Designing a nanobody against a pistil-specific extensin-like protein

The target is pistil-specific extensin-like protein from Mesangiospermae: PPTPTLPPRSFVAVQGVVYCKSCKYVGIPTLLGASPLSGAVVELKCKSSKIKEVLLTTTDKHGYFFVMAPKTVTSYGAHKCRISLVSSRLKKCKKATNLNFGAVGSPLFNPVPLTIGKLPYLIYSVGPFAFEAEKKCYPY

The starting nanobody, numbered sequentially along its chain, is: QVQLQESGGGLVQAGGSLRLSCAASGNTDSIYAVGWYRQAPGKEREFVAAIFGERYTYYADSVKGRFTISRDNAKNTVYLQMNSLKPEDTAVYYCASLLGRYWGQGTQVTVSS

A model of the two together, with the target as the first chain:
């Protein structure tokens, strides 16, 4: 009988977008009125039984981040990885929300293949994520 | 509900240049991660170039040095500048949002010898 073949291993990268929610919607899972959040810190954490791989990155001026995992992490281990919110530099928008699991840690979704520097990568997506204000605001 | 529309394809002689455009309508975040792919008749679709965010660009080895990907955020458009075109670059070229996971309709590029 034929032996099953395994898919080829790929290296891992992750992308996503982070927003600052409108203070009108504190506690409500909506991005209505939200703006991109520059300088938000996110972490990629990938676990083994004894060793954690942790990498920090920040969002650009459009709230977008792209992070390449260490080469020790392959597509077969991607299920052990999580992306989570760490901090925001914007004083009015410092409370992490759990939109799309950003506070507790999001699994990686929907990979697309891409060769980077002759190495095979799968580019996973997460989010969007959001921070919000500590207290709801009112328009008057 | 994002739509991607490629344009700029056509017939060009070997050694020539073309600039492809991938214009997004709807969600403006759709152009932050864009890939260009191509498919020649009888062949599998293959990666050409990608742009992620402000500064990460990647190219297939077969086009490196000849093609340049760029983005104009004000126009919600990603470009593929193709220089020193060769007959083997003949294909339908597709753009894809790598963040939103949707494809354009494709634009034909034909390079004659």
């Amino acid at each position: 009988p034929p032996t099953p073949t395994l898919p080829p291993r790929s290296f891992v990268a992750v992308q996503g977008v982070v927003y600052c929610k409108s203070c009108k919607y504190v506690g409500i899972p909506t991005l209505l009125g939200a703006s991109p959040l520059s300088g938000a810190v996110v972490e990629l954490k990938c676990k083994s039984s004894k060793i954690k791989e942790v990498l920090l990155t920040t969002t650009d001026k459009h709230g977008y981040f792209f992070v390449m995992a260490p080469k020790t992490v392959t597509s077969y281990g991607a299920h052990k990885c999580r992306i989570s919110l760490v901090s925001s530099r914007l004083k009015k928008c410092k409370k992490a929300t759990n939109l799309n699991f950003g506070a507790v840690g999001s699994p990686l979704f929907n990979p697309v293949p891409l060769t980077i520097g002759k190495l095979p990568y799968l580019i996973y997506s997460v989010g969007p994520f959001a921070f919000e204000a500590e207290k709801k605001c009112y328009p008057y | 509900q994002v739509q991607l529309q490629e344009s700029g394809g056509g017939l060009v002689q070997a050694g020539g240049s073309l600039r492809l455009s991938c214009a997004a309508s709807g969600n403006t975040d759709s152009i932050y991660a864009v890939g260009w792919y191509r498919q020649a008749p009888g062949k599998e679709r293959e990666f050409v170039a990608a742009i992620f965010g402000e500064r990460y660009t990647y190219y297939a080895d077969s086009v490196k040095g000849r093609f340049t990907i760029s983005r104009d955020n004000a126009k919600n458009t990603v470009y593929l500048q193709m220089n020193s075109l060769k007959p083997e670059d003949t294909a339908v070229y597709y753009c894809a949002s790598l963040l939103g996971r949707y494809w354009g309709q494709g634009t034909q590029v034909t390079v004659s010898s």

All structures and binding changes described here are computed predictions, not experimental observations.

Assume Y32L is introduced into the binder's CDR1. Is binding predicted to drop? No, it is predicted to rise sharply. Tyrosine packs against the target's H62 and Y64 and hydrogen bonds to H62; leucine gives up the bond but keeps the packing. Meanwhile the binder's E54 settles against H62 and escapes a close approach to the target's similarly charged D60. A compact hydrophobic side chain seems to suit these two rings better than a bulky polar one. This design becomes the incumbent, the best so far.

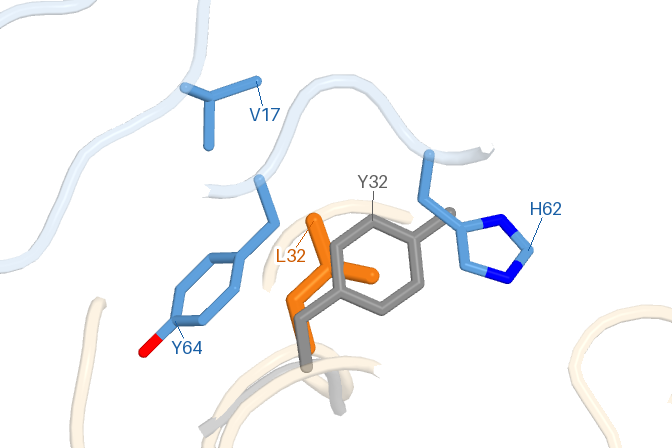
Y32L beside the target's V17, H62 and Y64, with the old side chain gray, the new one orange and target residues blue. In every panel, a dashed line is a polar contact in that particular model; the discussion ignores those that don't recur across predictions.

Does G53I/E54V/L99H make this binder stickier in the model? No, far less sticky, with no reliable binding arrangement. In the incumbent, G53 just grazes the target's D60 and Y64, E54 hydrogen bonds to D60 and H62, and L99 rests on Q15. Branched side chains could crowd this CDR2 turn and strip away polar contacts, but any of the three substitutions might be responsible.

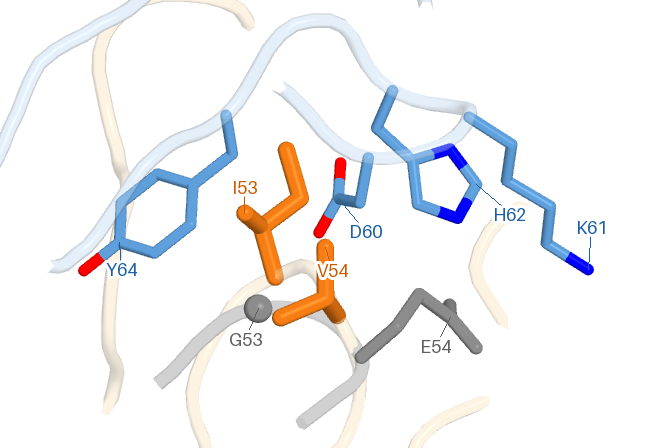
E54V and G53I laid onto the earlier pose, near the target's D60, K61, H62 and Y64.

Could D29Y/F52L/Y56L give the target a stronger predicted partner than the incumbent? Yes, a stronger one. Binder position 29 trades a hydrogen bond to the target's Y19 for packing on V17. L52 keeps the target's Y64 and F66 while releasing L114 and I123, and L56 still covers F66. In the binder's framework, Y37 gains a hydrogen bond to the target's P113 backbone and F47 reaches T115, though L32 loses Y64 and E54 loses H62. Smaller CDR2 side chains may let the framework settle closer, but the credit is shared. All three are carried forward.

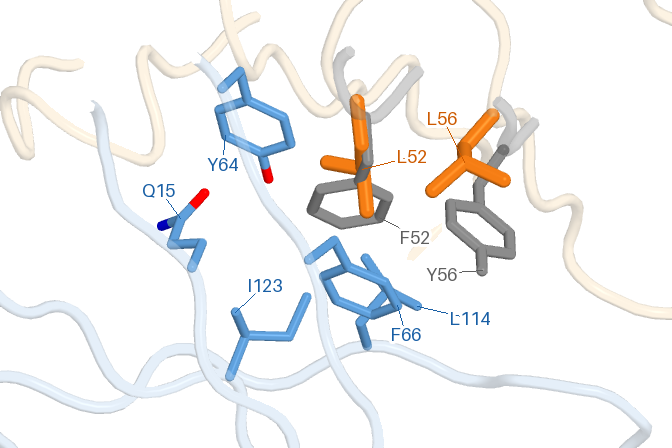
F52L and Y56L with the target's Y64, F66, L114 and I123.

How does A33I/A50M/L52E affect the computed affinity? It falls steeply, and the model cannot place the binder with confidence. The incumbent's A33 and L52 lie against the target's Y64, L52 also meets F66, and A50 skims L114. Pressing a charge onto this aromatic surface is probably costly, and enlarging both alanines could add crowding.

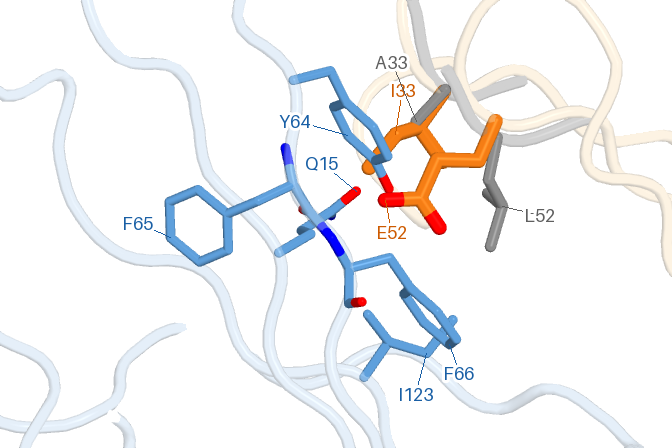
L52E and A33I superimposed on the earlier pose, by the target's Y64 and F66.

Suppose we make Y29F/G53E/L99T. Is binding predicted to weaken? Yes, greatly, and no dependable complex emerges. Phenylalanine ought to preserve much of Y29's packing on the target's V17. Glutamate at binder position 53, however, puts acid near the target's D60, and threonine offers less reach than L99, which now touches the target's Q15 and Y64. Either is a plausible cause.

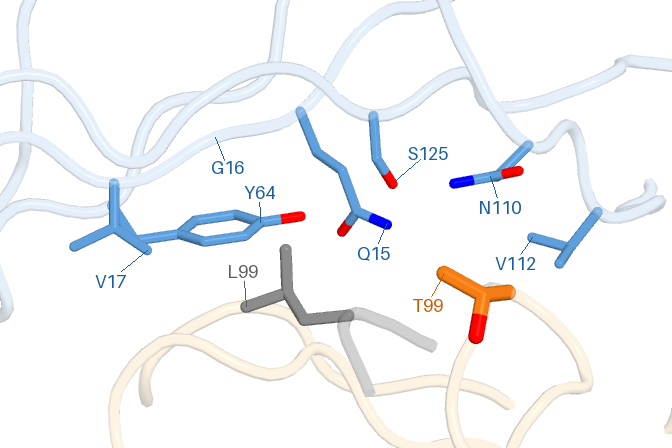
L99T placed on the earlier pose, among the target's Q15, V17 and Y64.

Is the binder expected to be stickier with G53R/E54R/L56G? No, much less so, and its position becomes uncertain. The incumbent's E54 is again close to the target's D60, but it makes a backbone hydrogen bond with that residue and a salt bridge with K61. Two arginines might attract D60 yet repel K61, while glycine removes the side chain with which L56 covers the target's F66.

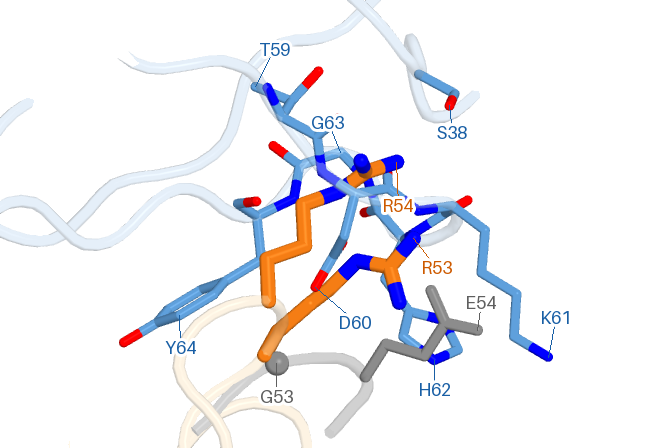
E54R and G53R overlaid on the earlier pose, beside the target's D60, K61 and H62.

Would L32N offer the target a stronger partner, according to the model? No, a far weaker one. Leucine packs on the target's H62, whereas asparagine touches Y64 instead, and the binder's Y29 loses the target's V17. The two side chains are similar in size, so this lone substitution suggests that position 32 needs hydrophobic character as well as compactness.

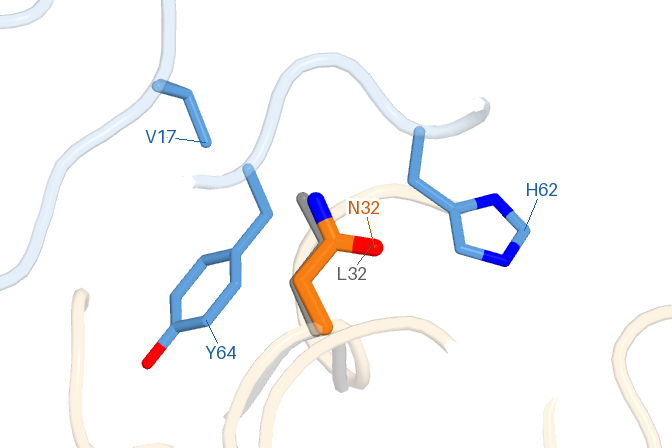
L32N with the target's V17, H62 and Y64.

What does L52W/E54H/L99I do to the predicted affinity? It lowers it drastically, leaving no trustworthy pose. Tryptophan adds bulk where L52 meets the target's Y64 and F66, histidine gives up the charge that pairs with the target's K61, and isoleucine moves the branch point of the side chain lying on Q15 and Y64. This round cannot separate those effects.

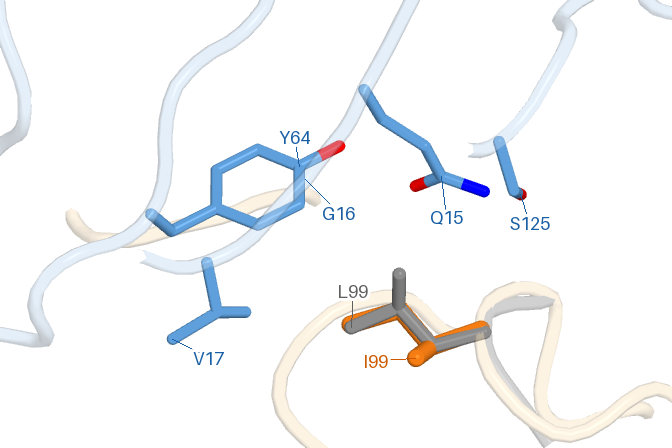
L99I set on the earlier pose, near the target's Q15, V17 and Y64.

Assume L52Y is introduced alone. Is binding predicted to drop? Yes, it is. Tyrosine touches more of the target, adding Q15 and L114 to Y64 and F66, and the binder's N73 gains a hydrogen bond to the target's H62. But three binder residues lose their partners: A33 leaves Y64, Y37 leaves the P113 backbone, and F47 leaves T115. The ring apparently wins local contact at the expense of the wider fit.

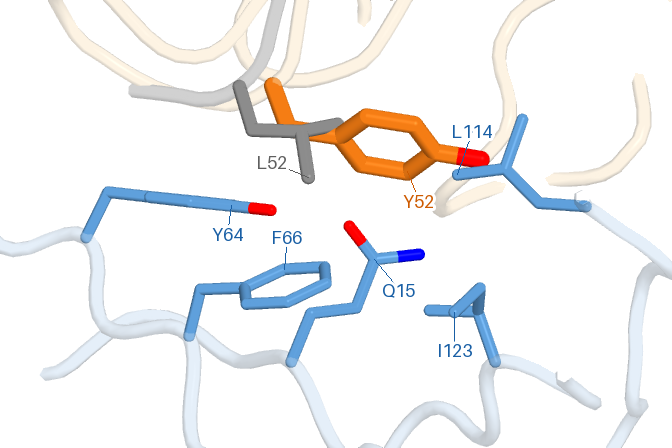
L52Y among the target's Q15, Y64, F66 and L114.

Does E54S/Y59S/L99A make for a stickier binder in the prediction? No, a much less sticky one. S54 hydrogen bonds to the target's D60 and avoids the charge repulsion, but forfeits the salt bridge to K61. A99 only brushes the target where leucine packed on Q15 and Y64, and S59 loses tyrosine's faint touch on T115. The lost charge pair and lost packing probably outweigh the relief near D60.

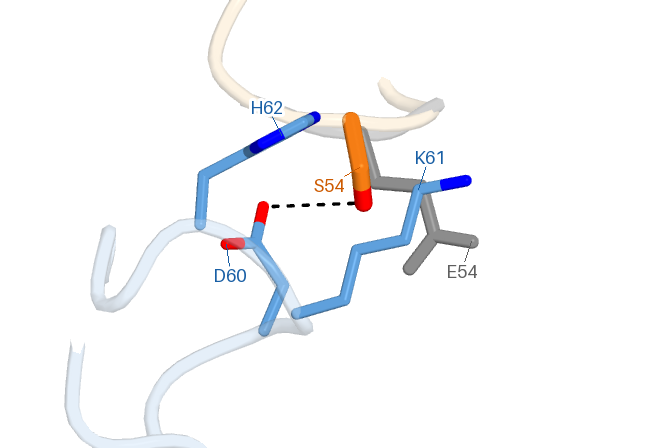
E54S next to the target's D60, K61 and H62.

Might L52G/L56M/Y58D give the target a stronger modelled partner? No, a far weaker one, with no settled placement. The incumbent's L52, L56 and Y58 all meet the target's F66, and Y58 extends to L114 and I116. Deleting one side chain and turning another into a short acid would be expected to dismantle this hydrophobic cluster, whatever methionine contributes.

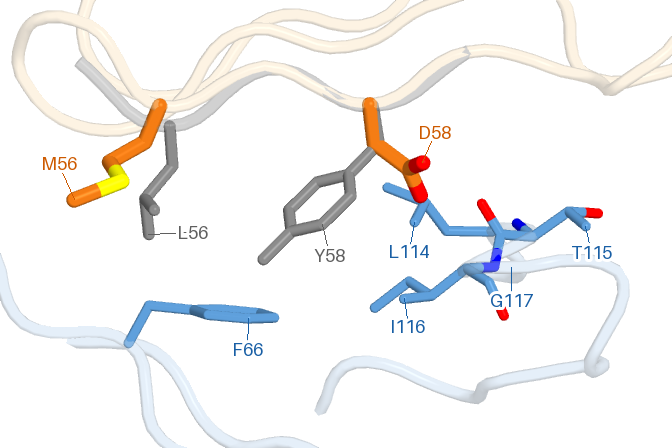
Y58D and L56M mapped onto the earlier pose, by the target's F66, L114 and I116.

What is the effect of Y59N/L99M/R101P on computed affinity? Affinity increases. In CDR3, methionine keeps leucine's contacts with the target's Q15 and Y64 and extends along G16 and V17. Proline gives up arginine's hydrogen bond to the target's N110 and packs on V112, while the backbone of the binder's G100 bonds to N110 instead. The binder's L32 regains Y64, Y29 leaves V17, and N59 makes no lasting contact. A flexible hydrophobic chain and a stiffer loop plausibly help, though neither is tested alone. All three substitutions enter the incumbent.

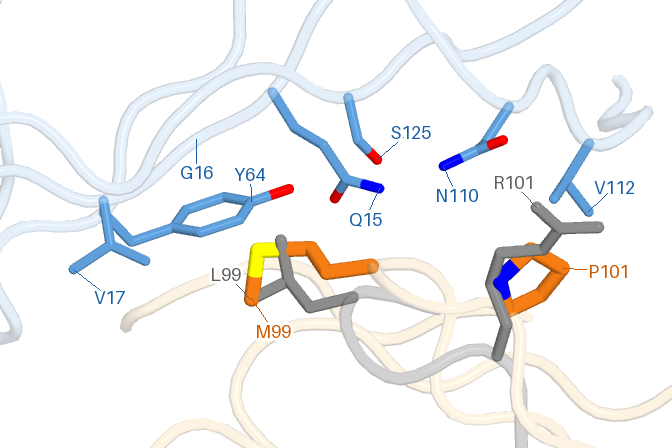
L99M and R101P with the target's Q15, G16, V17, Y64, N110 and V112.

Suppose Y29L/L32N/P101K is introduced. Is binding predicted to fall? Yes, a long way. L29 packs on the target's Y19, which tyrosine only grazed, and K101 touches N110 as well as V112. Yet the binder's G100 loses its backbone bond to N110, and N32 keeps the target's Y64 but not H62. L32N was damaging by itself earlier, making it the leading suspect.

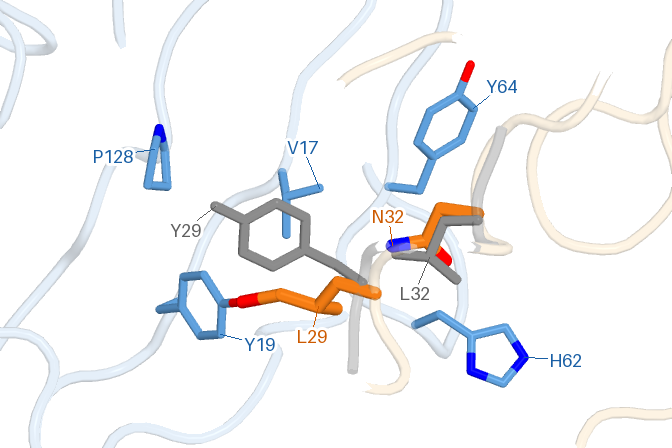
L32N and Y29L near the target's Y19, H62 and Y64.

Does L52G leave the binder stickier in the model? No, less sticky. Leucine packs on the target's Y64 and F66, while glycine scarcely reaches Y64. The binder's Y29 picks up the target's P128, apparently too little to compensate. Position 52 seems to need enough side chain to fill the space against those rings.

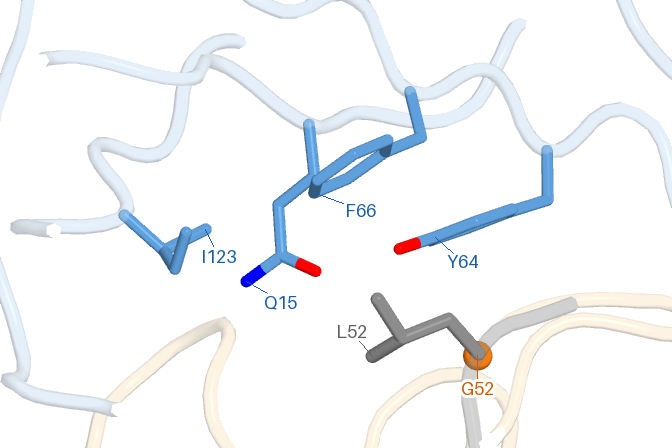
L52G beside the target's Y64 and F66.

Would L52W present the target with a stronger predicted partner? No, a much weaker one. Tryptophan adds the target's L114 and I123 to leucine's contacts, the binder's Y29 reaches V17 and P128, and its Y58 bonds to the G117 backbone. However, the binder's framework lets go: Y37 loses P113, F47 loses T115, and D61 loses its packing on K118. As with tyrosine, a large ring here seems to unseat the framework.

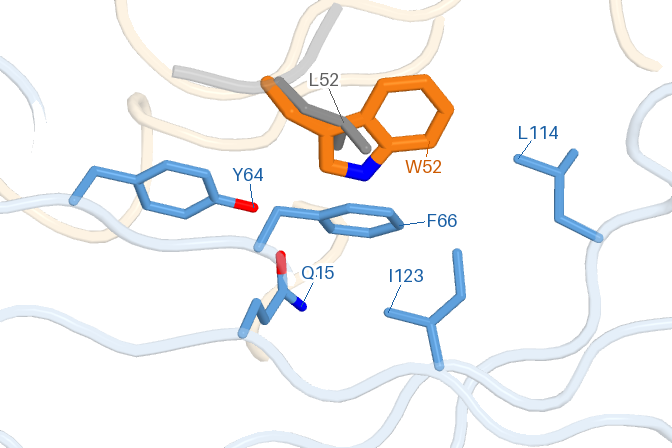
L52W with the target's Y64, F66, L114 and I123.

How does Y29S/A33F/G53A change the expected affinity? It decreases greatly, and no convincing pose is found. The incumbent's Y29 has only a glancing contact with the target's Y19, but A33 sits directly on Y64 and G53 skirts D60, H62 and Y64. Added bulk at those two small residues may leave too little room, although the cause remains unresolved.

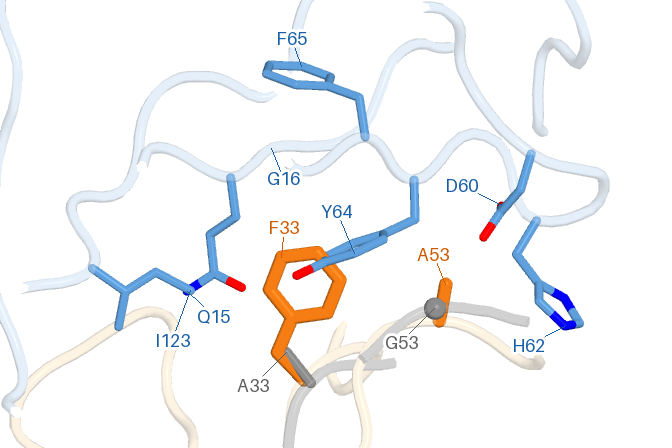
A33F and G53A laid over the earlier pose, near the target's D60, H62 and Y64.

The best design overall is the one from round twelve, carrying D29Y/Y32L/F52L/Y56L/Y59N/L99M/R101P. It is predicted to bind far better than the starting nanobody, with a confidently modelled interface.

Its sequence is: QVQLQESGGGLVQAGGSLRLSCAASGNTYSILAVGWYRQAPGKEREFVAAILGERLTYNADSVKGRFTISRDNAKNTVYLQMNSLKPEDTAVYYCASLMGPYWGQGTQVTVSS

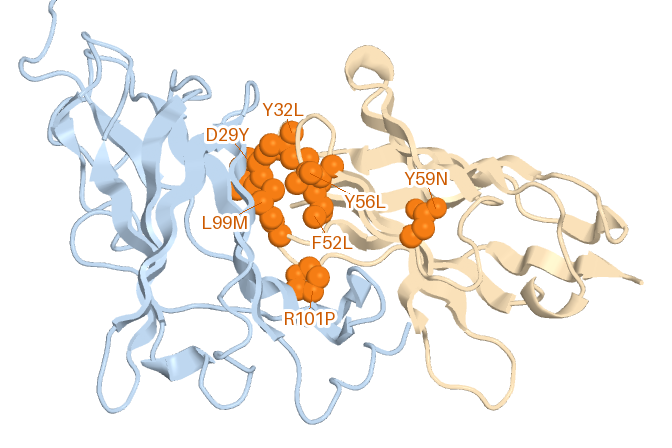
The whole final complex, with the target pale blue, the binder pale orange and side chains that differ from the start as orange spheres.

So what does this target want? The predictions favor moderately sized hydrophobic side chains around its H62, Y64 and F66. The firmest evidence is for leucine at binder position 32, where it beats tyrosine and asparagine, and at 52, where it beats glycine, tyrosine and tryptophan. The binder's L56 and Y58 complete the cover over F66, and its framework Y37, F47 and D61 hold the target's stretch from P113 to K118.

With support only from combined substitutions, the predictions also favor the binder's M99 along the target's Q15 to V17, P101 against V112, and an acidic E54 paired with K61. Binder backbone hydrogen bonds from L98 to Q15 and G100 to N110 accompany these. Small residues at binder positions 33 and 53 look safest, since every variant enlarging either loses a reliable pose, though always alongside other changes. The things to avoid appear to be charge on the aromatic patch, a polar residue at 32, and a ring at 52 that gains contacts of its own while displacing the framework.